A proline lies midway along an exposed loop of the target, a DUF4258 domain-containing protein from the Parcubacteria group. Its ring offers a small nonpolar surface, with a glutamate next door and a lysine on the helix beyond. This stretch was the site for a nanobody, altered here one mutant at a time. All structures and outcomes come from computer models, with nothing measured at the bench.

Target: MKLNFIKTADKFLWTNHAQQKMRFYRLSESRVKRVVRHPARVERGIATETSACMQRGDSRKRKEEVWVMYQRKIQTSKDKIVIISAWRYPGVSPLGEPFPIPEDVLTDLKEFIREKAARC

Starting nanobody: EVQLVESGGGLVQPGGSLRLSCAASDYIDSFYSIGWYRQAPGKGREFVAAIISDVFTKYADSVKGRFTISRDNSKNTVYLQMNSLRAEDTAVYYCAASESVYKRYSYWGQGTQVTVSS

Here is the predicted structure of the unmutated complex.
């Protein structure tokens, strides 16, 4: 392993759950990175030490939000961004209320949350 | 038709505690989310707390650390434990439920009054 020569402040790590949801929701790595880097809305995530962020994905005839859940792992030289999940939400979700998590995403995230709670 | 019935409101002194209950006519584990809103006189309805499915909770910033939402599936009931109550918590508290992420809170109770005053 060549840890000493990896110099990126935005190293993205893709969980299996995230890759599965990206395929289902047709979200490229480039799109997901753009949401994380330039969010229109940021929320505390549903699991400890996670965040959720959003950009609009509106089309000509339809309002849409693109959401990404991630964990930022702070390291000595540079941070890692672990992408936990990603999804699309049709419409505009209200500020100050729970952000919208589809049931298929929620099912996968429950396993992640139980694992984190058990390790504490 | 789903019915939600709140109870547990009342008059309490600042710093006191109350526990609200929301009894549902259908199994609460069938809802995507169930939670609480409140409305003070002359103000809009404001989010207080919700439990999403059986694992996630969300609180308004104004109540974090003081209020706790929980559920008891055997009693088909959701609770809001309200501690360290303040005058600004005075409102009618409404239980609300949603069947899916795509339908925002479609079912509402009639509300229960909480009054915090000396």

Numbering runs sequentially along each chain, without an antibody scheme. Every swap is in the nanobody, and each mutant was compared with the working design, the best up to that point.

## Mutant 1: CDR3

In S100H+R104G, the old serine grazed target Glu103 and the arginine formed a salt bridge with target Glu97. The modelled interface deteriorated sharply, leaving no reliable pose. Lost charge pairing or a bulky histidine could have been responsible.

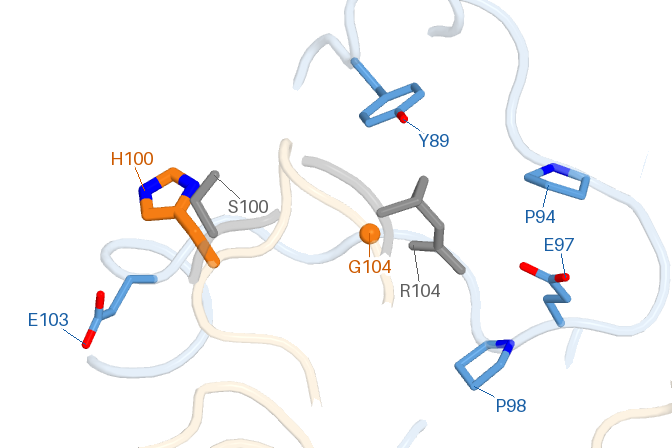
S100H+R104G near target Glu97 and Glu103, with old side chains gray, new ones orange and target residues blue. Dashes in these pictures mark polar contacts in a single prediction; a bond that most other predictions lack is treated as absent in the text.

## Mutant 2: CDR1 and CDR3

Y32D+R104S replaced that arginine along with CDR1's Tyr32, which lay against target Ile101, Glu103 and Leu106 and hydrogen-bonded to the Ile101 backbone. It was predicted to bind far worse, with no dependable placement. Aspartate lacks tyrosine's reach and may have repelled Glu103.

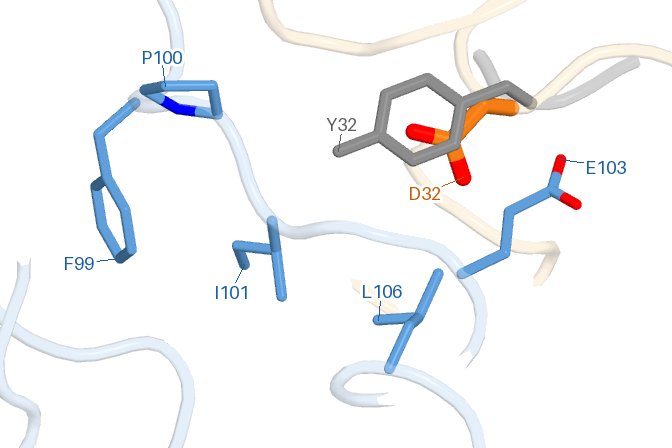
Y32D, laid onto the earlier pose, by target Ile101 and Glu103.

## Mutant 3: two new charges

Y32R+V55D changed the same tyrosine and a CDR2 valine touching target Lys110. The pair badly underperformed in silico and found no convincing position. Both new charges complemented nearby target residues on paper, but perhaps could not replace nonpolar contact.

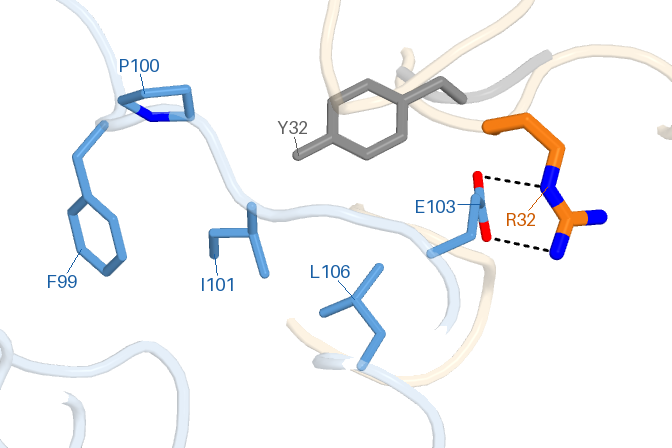
Y32R near target Ile101, Glu103 and Leu106.

## Mutant 4: branched side chains

Before I52V+V55I, CDR2's Ile52 touched target Pro98 and Leu106, while Val55 met Lys110. The modelled interface improved, and this became the working design.

Val52 kept only Pro98, and Ile55 stayed against Lys110. Nanobody Ala50 and Phe56 now reached Pro98 and Phe47 reached Gly96, while Ser53 and Phe56 lost contact with the target helix. Shifting one carbon's worth of bulk may have seated CDR2 closer around the proline, though neither swap was tested alone.

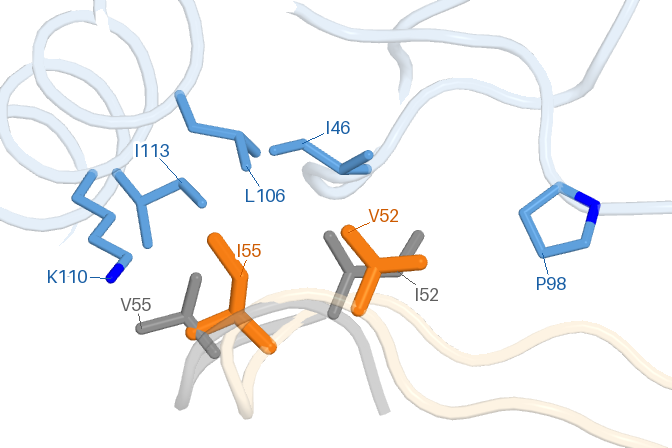
I52V+V55I among target Pro98, Leu106 and Lys110.

## Mutant 5: two phenylalanines

Y32F+I55F removed the hydroxyl from the tyrosine bonded to target Ile101 and enlarged the residue against target Lys110. Predicted binding fell steeply, and the pose became uncertain. A missing hydrogen bond or crowding at the helix could explain it.

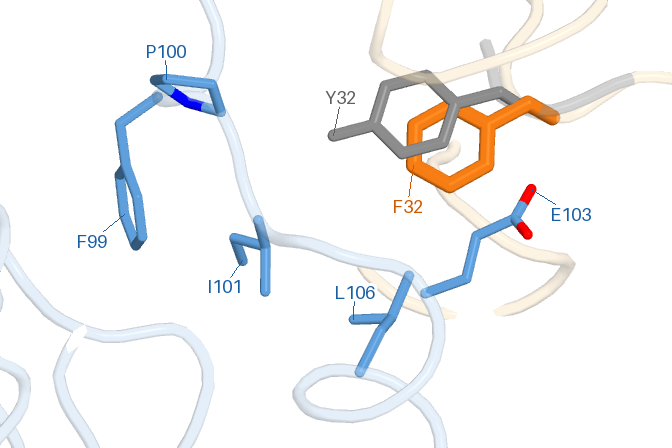
Y32F beside target Ile101 and Leu106.

## Mutant 6: two hydroxyls

Y32F+S53P paired that tyrosine swap with a change to Ser53, a hydrogen-bond partner of target Lys110. This mutant fared far worse in silico, without a trustworthy pose. Neither new side chain can hydrogen-bond, and proline may also have distorted CDR2.

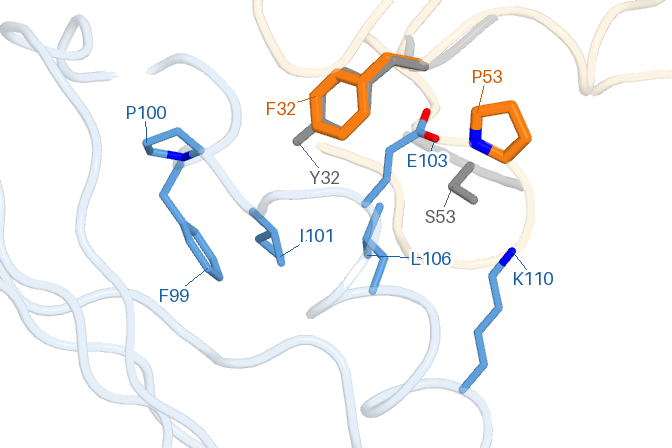
Y32F+S53P, laid onto the earlier pose, near target Ile101 and Lys110.

## Mutant 7: CDR2 and CDR3

V52L+Y102P altered the valine on target Pro98 and the tyrosine resting against target Tyr89 and Pro90. The modelled interface deteriorated severely, and no clear arrangement emerged. Leucine may have fitted poorly, or proline may have bent CDR3 while giving up aromatic contact.

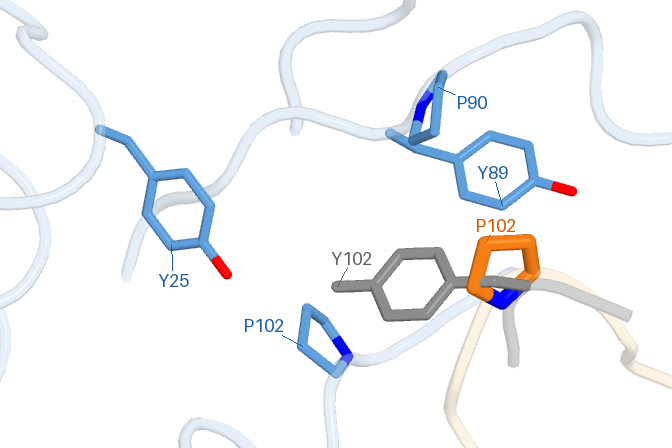
Y102P near target Tyr89 and Pro90.

## Mutant 8: tyrosine and aspartate

Y32F+D54S involved the hydrogen bond to target Ile101 and Asp54's salt bridge with target Lys110. Binding was predicted to be much worse, with the nanobody's position unresolved. Removing two polar anchors together was plausibly too costly.

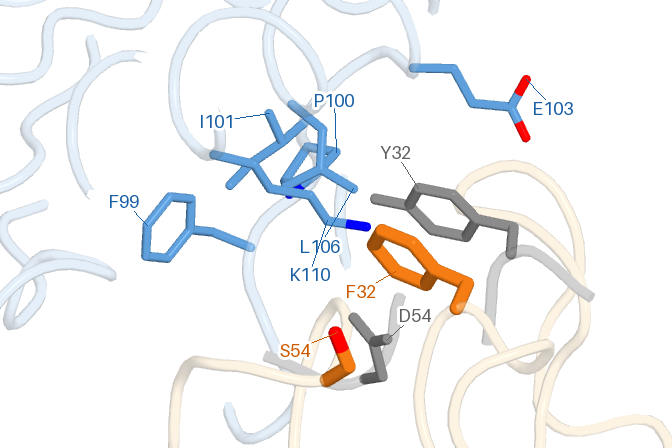
Y32F+D54S near target Ile101 and Lys110.

## Mutant 9: charge and rings

In K58F+Y102R, the original lysine paired with target Glu43 and ran along Gly96, Glu97 and Pro98; the tyrosine touched target Tyr89 and Pro90. Performance in silico was about level, so the working design stayed.

Phe58 met target Ile46, Pro98 and Phe99, while Arg102 retained only Pro90. New nonpolar contact may have offset the lost salt bridge.

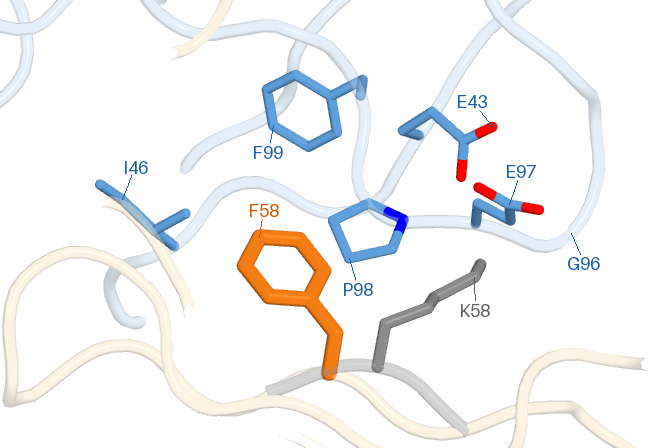
K58F among target Glu43, Ile46, Pro98 and Phe99.

## Mutant 10: an amide and a leucine

D54N+V101L changed the aspartate paired with target Lys110 and a CDR3 valine nestled against target Tyr89, Pro100, Ile101 and Pro102. It was predicted to bind worse. Neutral Asn54 held no steady contact and Leu101 lost Ile101, so both charge and shape may have mattered.

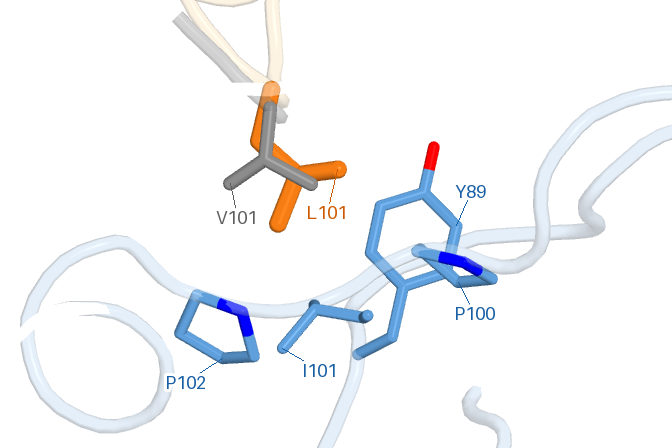
V101L by target Tyr89, Pro100, Ile101 and Pro102.

## Mutant 11: a lysine and a leucine

D54K+V101L revisited those two contacts, now reversing the charge facing target Lys110. The modelled interface deteriorated greatly, yielding no credible pose. Only position 54 differed from the previous mutant, which suggests repulsion between the two lysines.

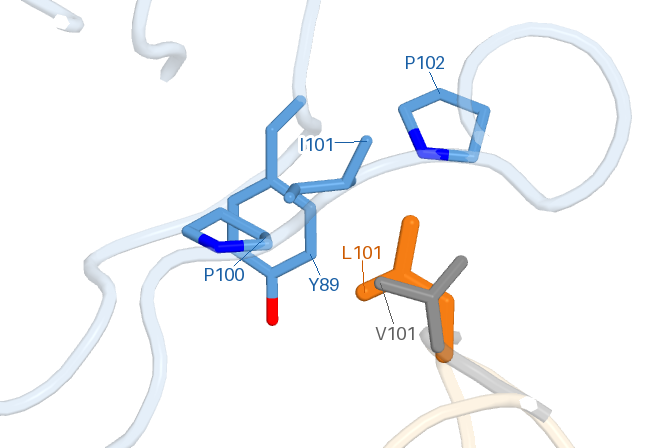
V101L near target Pro100, Ile101 and Pro102.

## Mutant 12: CDR1 and CDR2

Y32N+A50F shortened the tyrosine spanning target Ile101, Glu103 and Leu106, and enlarged the alanine touching target Pro98. It underperformed heavily in silico and could not be placed with confidence. Asparagine was probably too short, and phenylalanine may have crowded the proline.

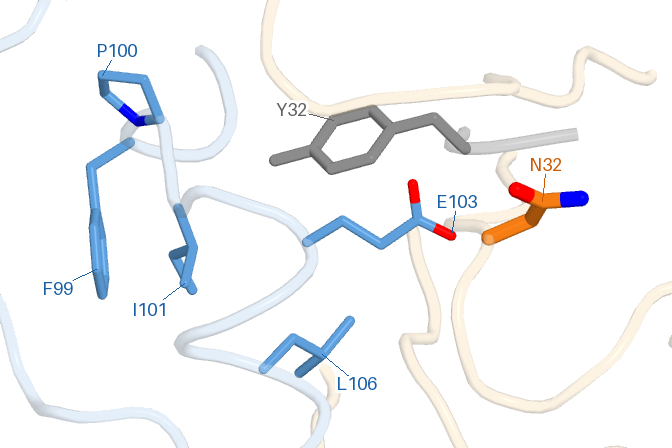
Y32N near target Ile101, Glu103 and Leu106.

## Mutant 13: a hydroxyl and a methyl

F56Y+S100T modified a ring lying against target Ile46, Pro98, Phe99 and Ile101, plus a serine then lacking steady contact. Predicted binding was essentially unchanged, and the pair was not kept. Tyr56 retained all but Ile101, while Thr100 merely brushed target Glu103, so neither seemed to add much.

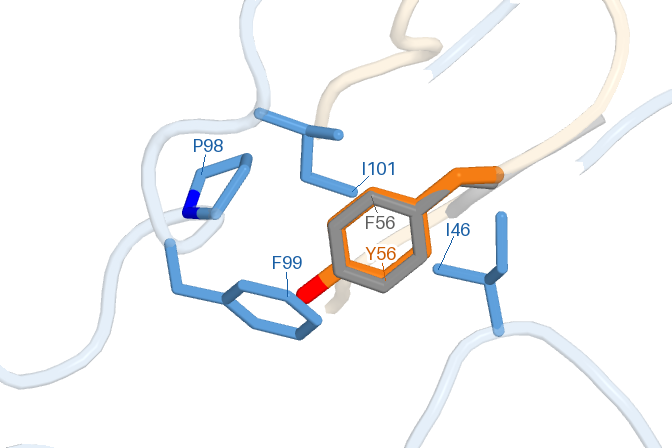
F56Y against target Ile46, Pro98 and Phe99.

## Mutant 14: arginine and tryptophan

Y32R+F56W replaced the two aromatics that both touched target Ile101. The result was far poorer in silico.

Arg32 formed a salt bridge with target Glu103, but lost Leu106 and the Ile101 backbone bond and sat near the like charge of Lys110. Trp56 also missed Ile101, and CDR3's contacts shifted. The salt bridge apparently could not compensate.

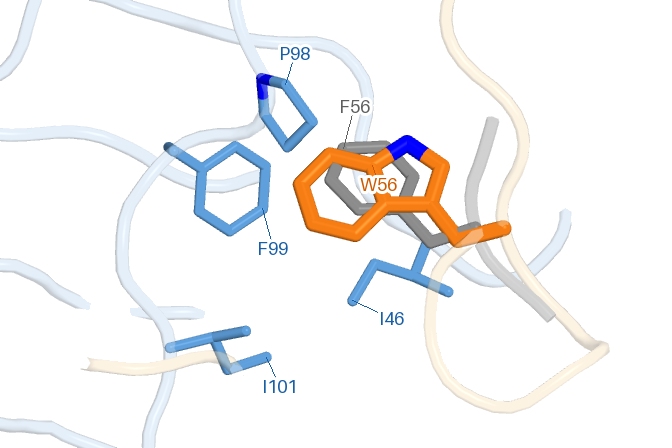
F56W by target Ile46, Pro98 and Phe99.

## Mutant 15: two tyrosines

Y32R+Y102K put positive charges where rings had met target Ile101 and Leu106 on one side, and Tyr89 and Pro90 on the other. It was predicted to bind far worse, with no settled pose. Since a positive residue at 102 had been tolerated alongside K58F, losing Tyr32 was the likelier cause.

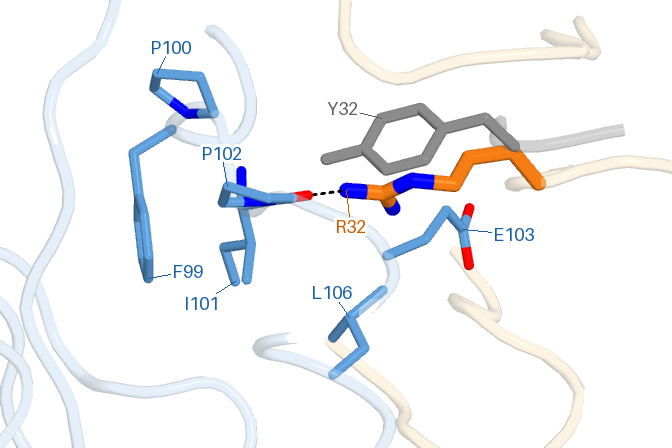
Y32R near target Ile101, Glu103 and Leu106.

## Mutant 16: serine and phenylalanine

S33A+F56Y combined a CDR1 serine that had no steady target contact with the ring on target Ile46, Pro98, Phe99 and Ile101. It outperformed the working design in silico and took its place.

Tyr56 kept all four contacts and added a hydrogen bond to the Phe99 backbone. Ala33 still made no steady contact. Because F56Y brought neither that bond nor a gain alongside S100T, the alanine may have helped indirectly, and the credit stays with the pair.

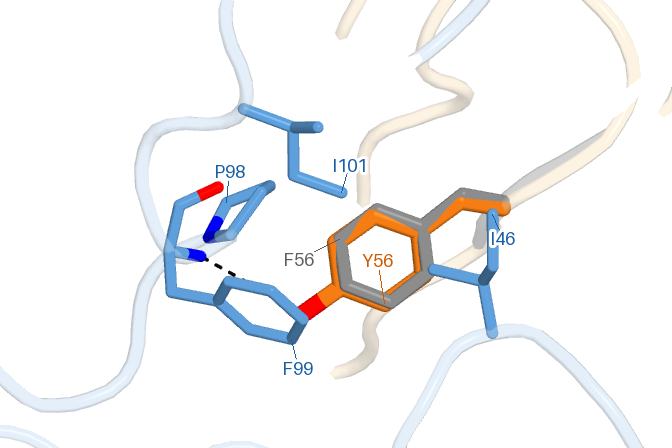
F56Y among target Ile46, Pro98, Phe99 and Ile101.

## Mutant 17: the periphery

In I34M+S100T, the isoleucine had no lasting target contact and the serine just skimmed target Glu103. The modelled interface held steady, and the working design remained. Met34 and Thr100 behaved like their predecessors, probably too peripheral to matter.

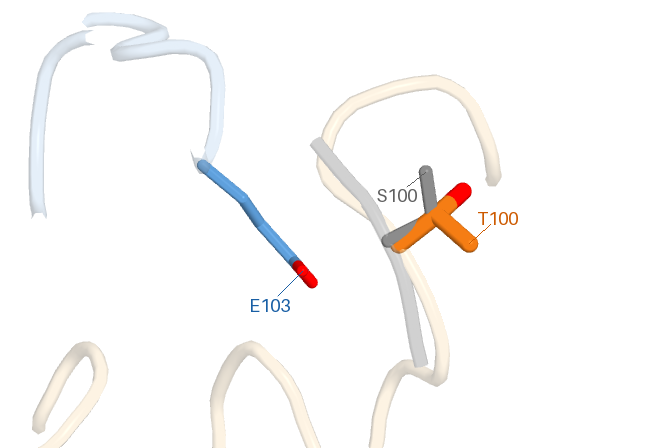
S100T beside target Glu103.

## Mutant 18: within CDR2

V52L+Y56G changed two residues on target Pro98, including the tyrosine bonded to the Phe99 backbone. Predicted binding dropped drastically, and no firm pose remained. Glycine likely left the nonpolar patch uncovered, although leucine at 52 had also featured in an earlier large loss.

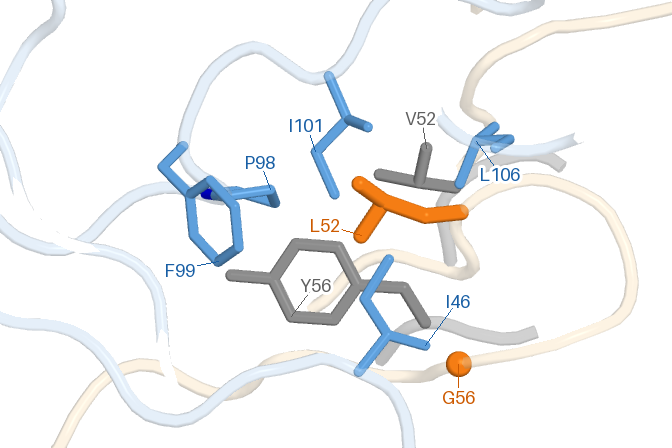
V52L+Y56G near target Ile46, Pro98 and Phe99.

## Mutant 19: two serines

S30N+S100T exchanged one serine without steady contact and another at the fringe of target Glu103. The design performed about the same in silico and was not adopted. Neither new residue engaged the target consistently. Nanobody Arg104 regained its salt bridge with Glu97, to no apparent benefit.

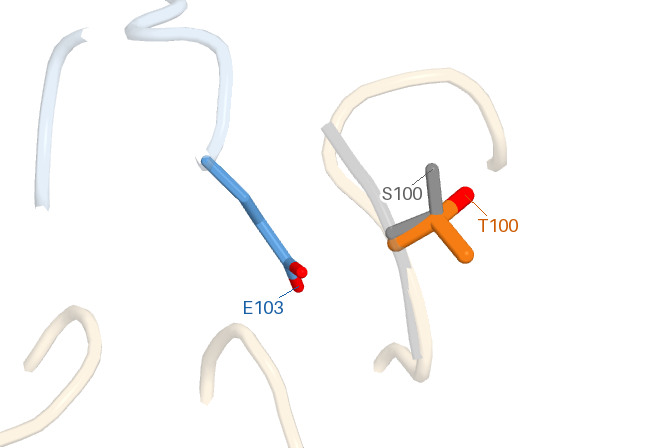
S100T near target Glu103.

## What the target wants

The best design was mutant 16, carrying S33A+I52V+V55I+F56Y. It was predicted to bind far better than the starting nanobody, with moderate confidence in the modelled interface.

Final nanobody: EVQLVESGGGLVQPGGSLRLSCAASDYIDSFYAIGWYRQAPGKGREFVAAIVSDIYTKYADSVKGRFTISRDNSKNTVYLQMNSLRAEDTAVYYCAASESVYKRYSYWGQGTQVTVSS

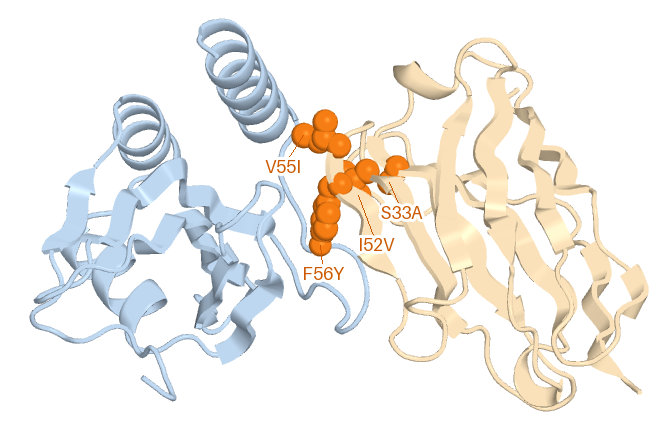
The final complex, with the target pale blue, the nanobody pale orange and side chains changed from the start as orange spheres.

The predictions favor a close nonpolar cradle for target Pro98: compact Ala50 and Val52, flanked by Phe47 and Tyr56, with that tyrosine also bonding to the target backbone. Nanobody Tyr37 supplies a hydrogen bond to target Glu97. Position 58 accepted either a lysine paired with target Glu43 or, alongside Y102R, a phenylalanine.

At the target helix, the models favor Ser53 and a negative Asp54 facing Lys110, with Ile55 providing nonpolar contact. Tyr32 appears to need both ring and hydroxyl. Every mutant replacing it fared far worse, though each carried a second swap. In CDR3, Val101 and Tyr102 cover the patch around target Tyr89.

The predictions argue against a positive charge at 54, extra bulk at 50 or 52, losing the ring at 56, and prolines at 53 or 102, although most of these warnings rest on paired swaps. Conservative changes at nanobody positions 30, 34 and 100 made little computed difference.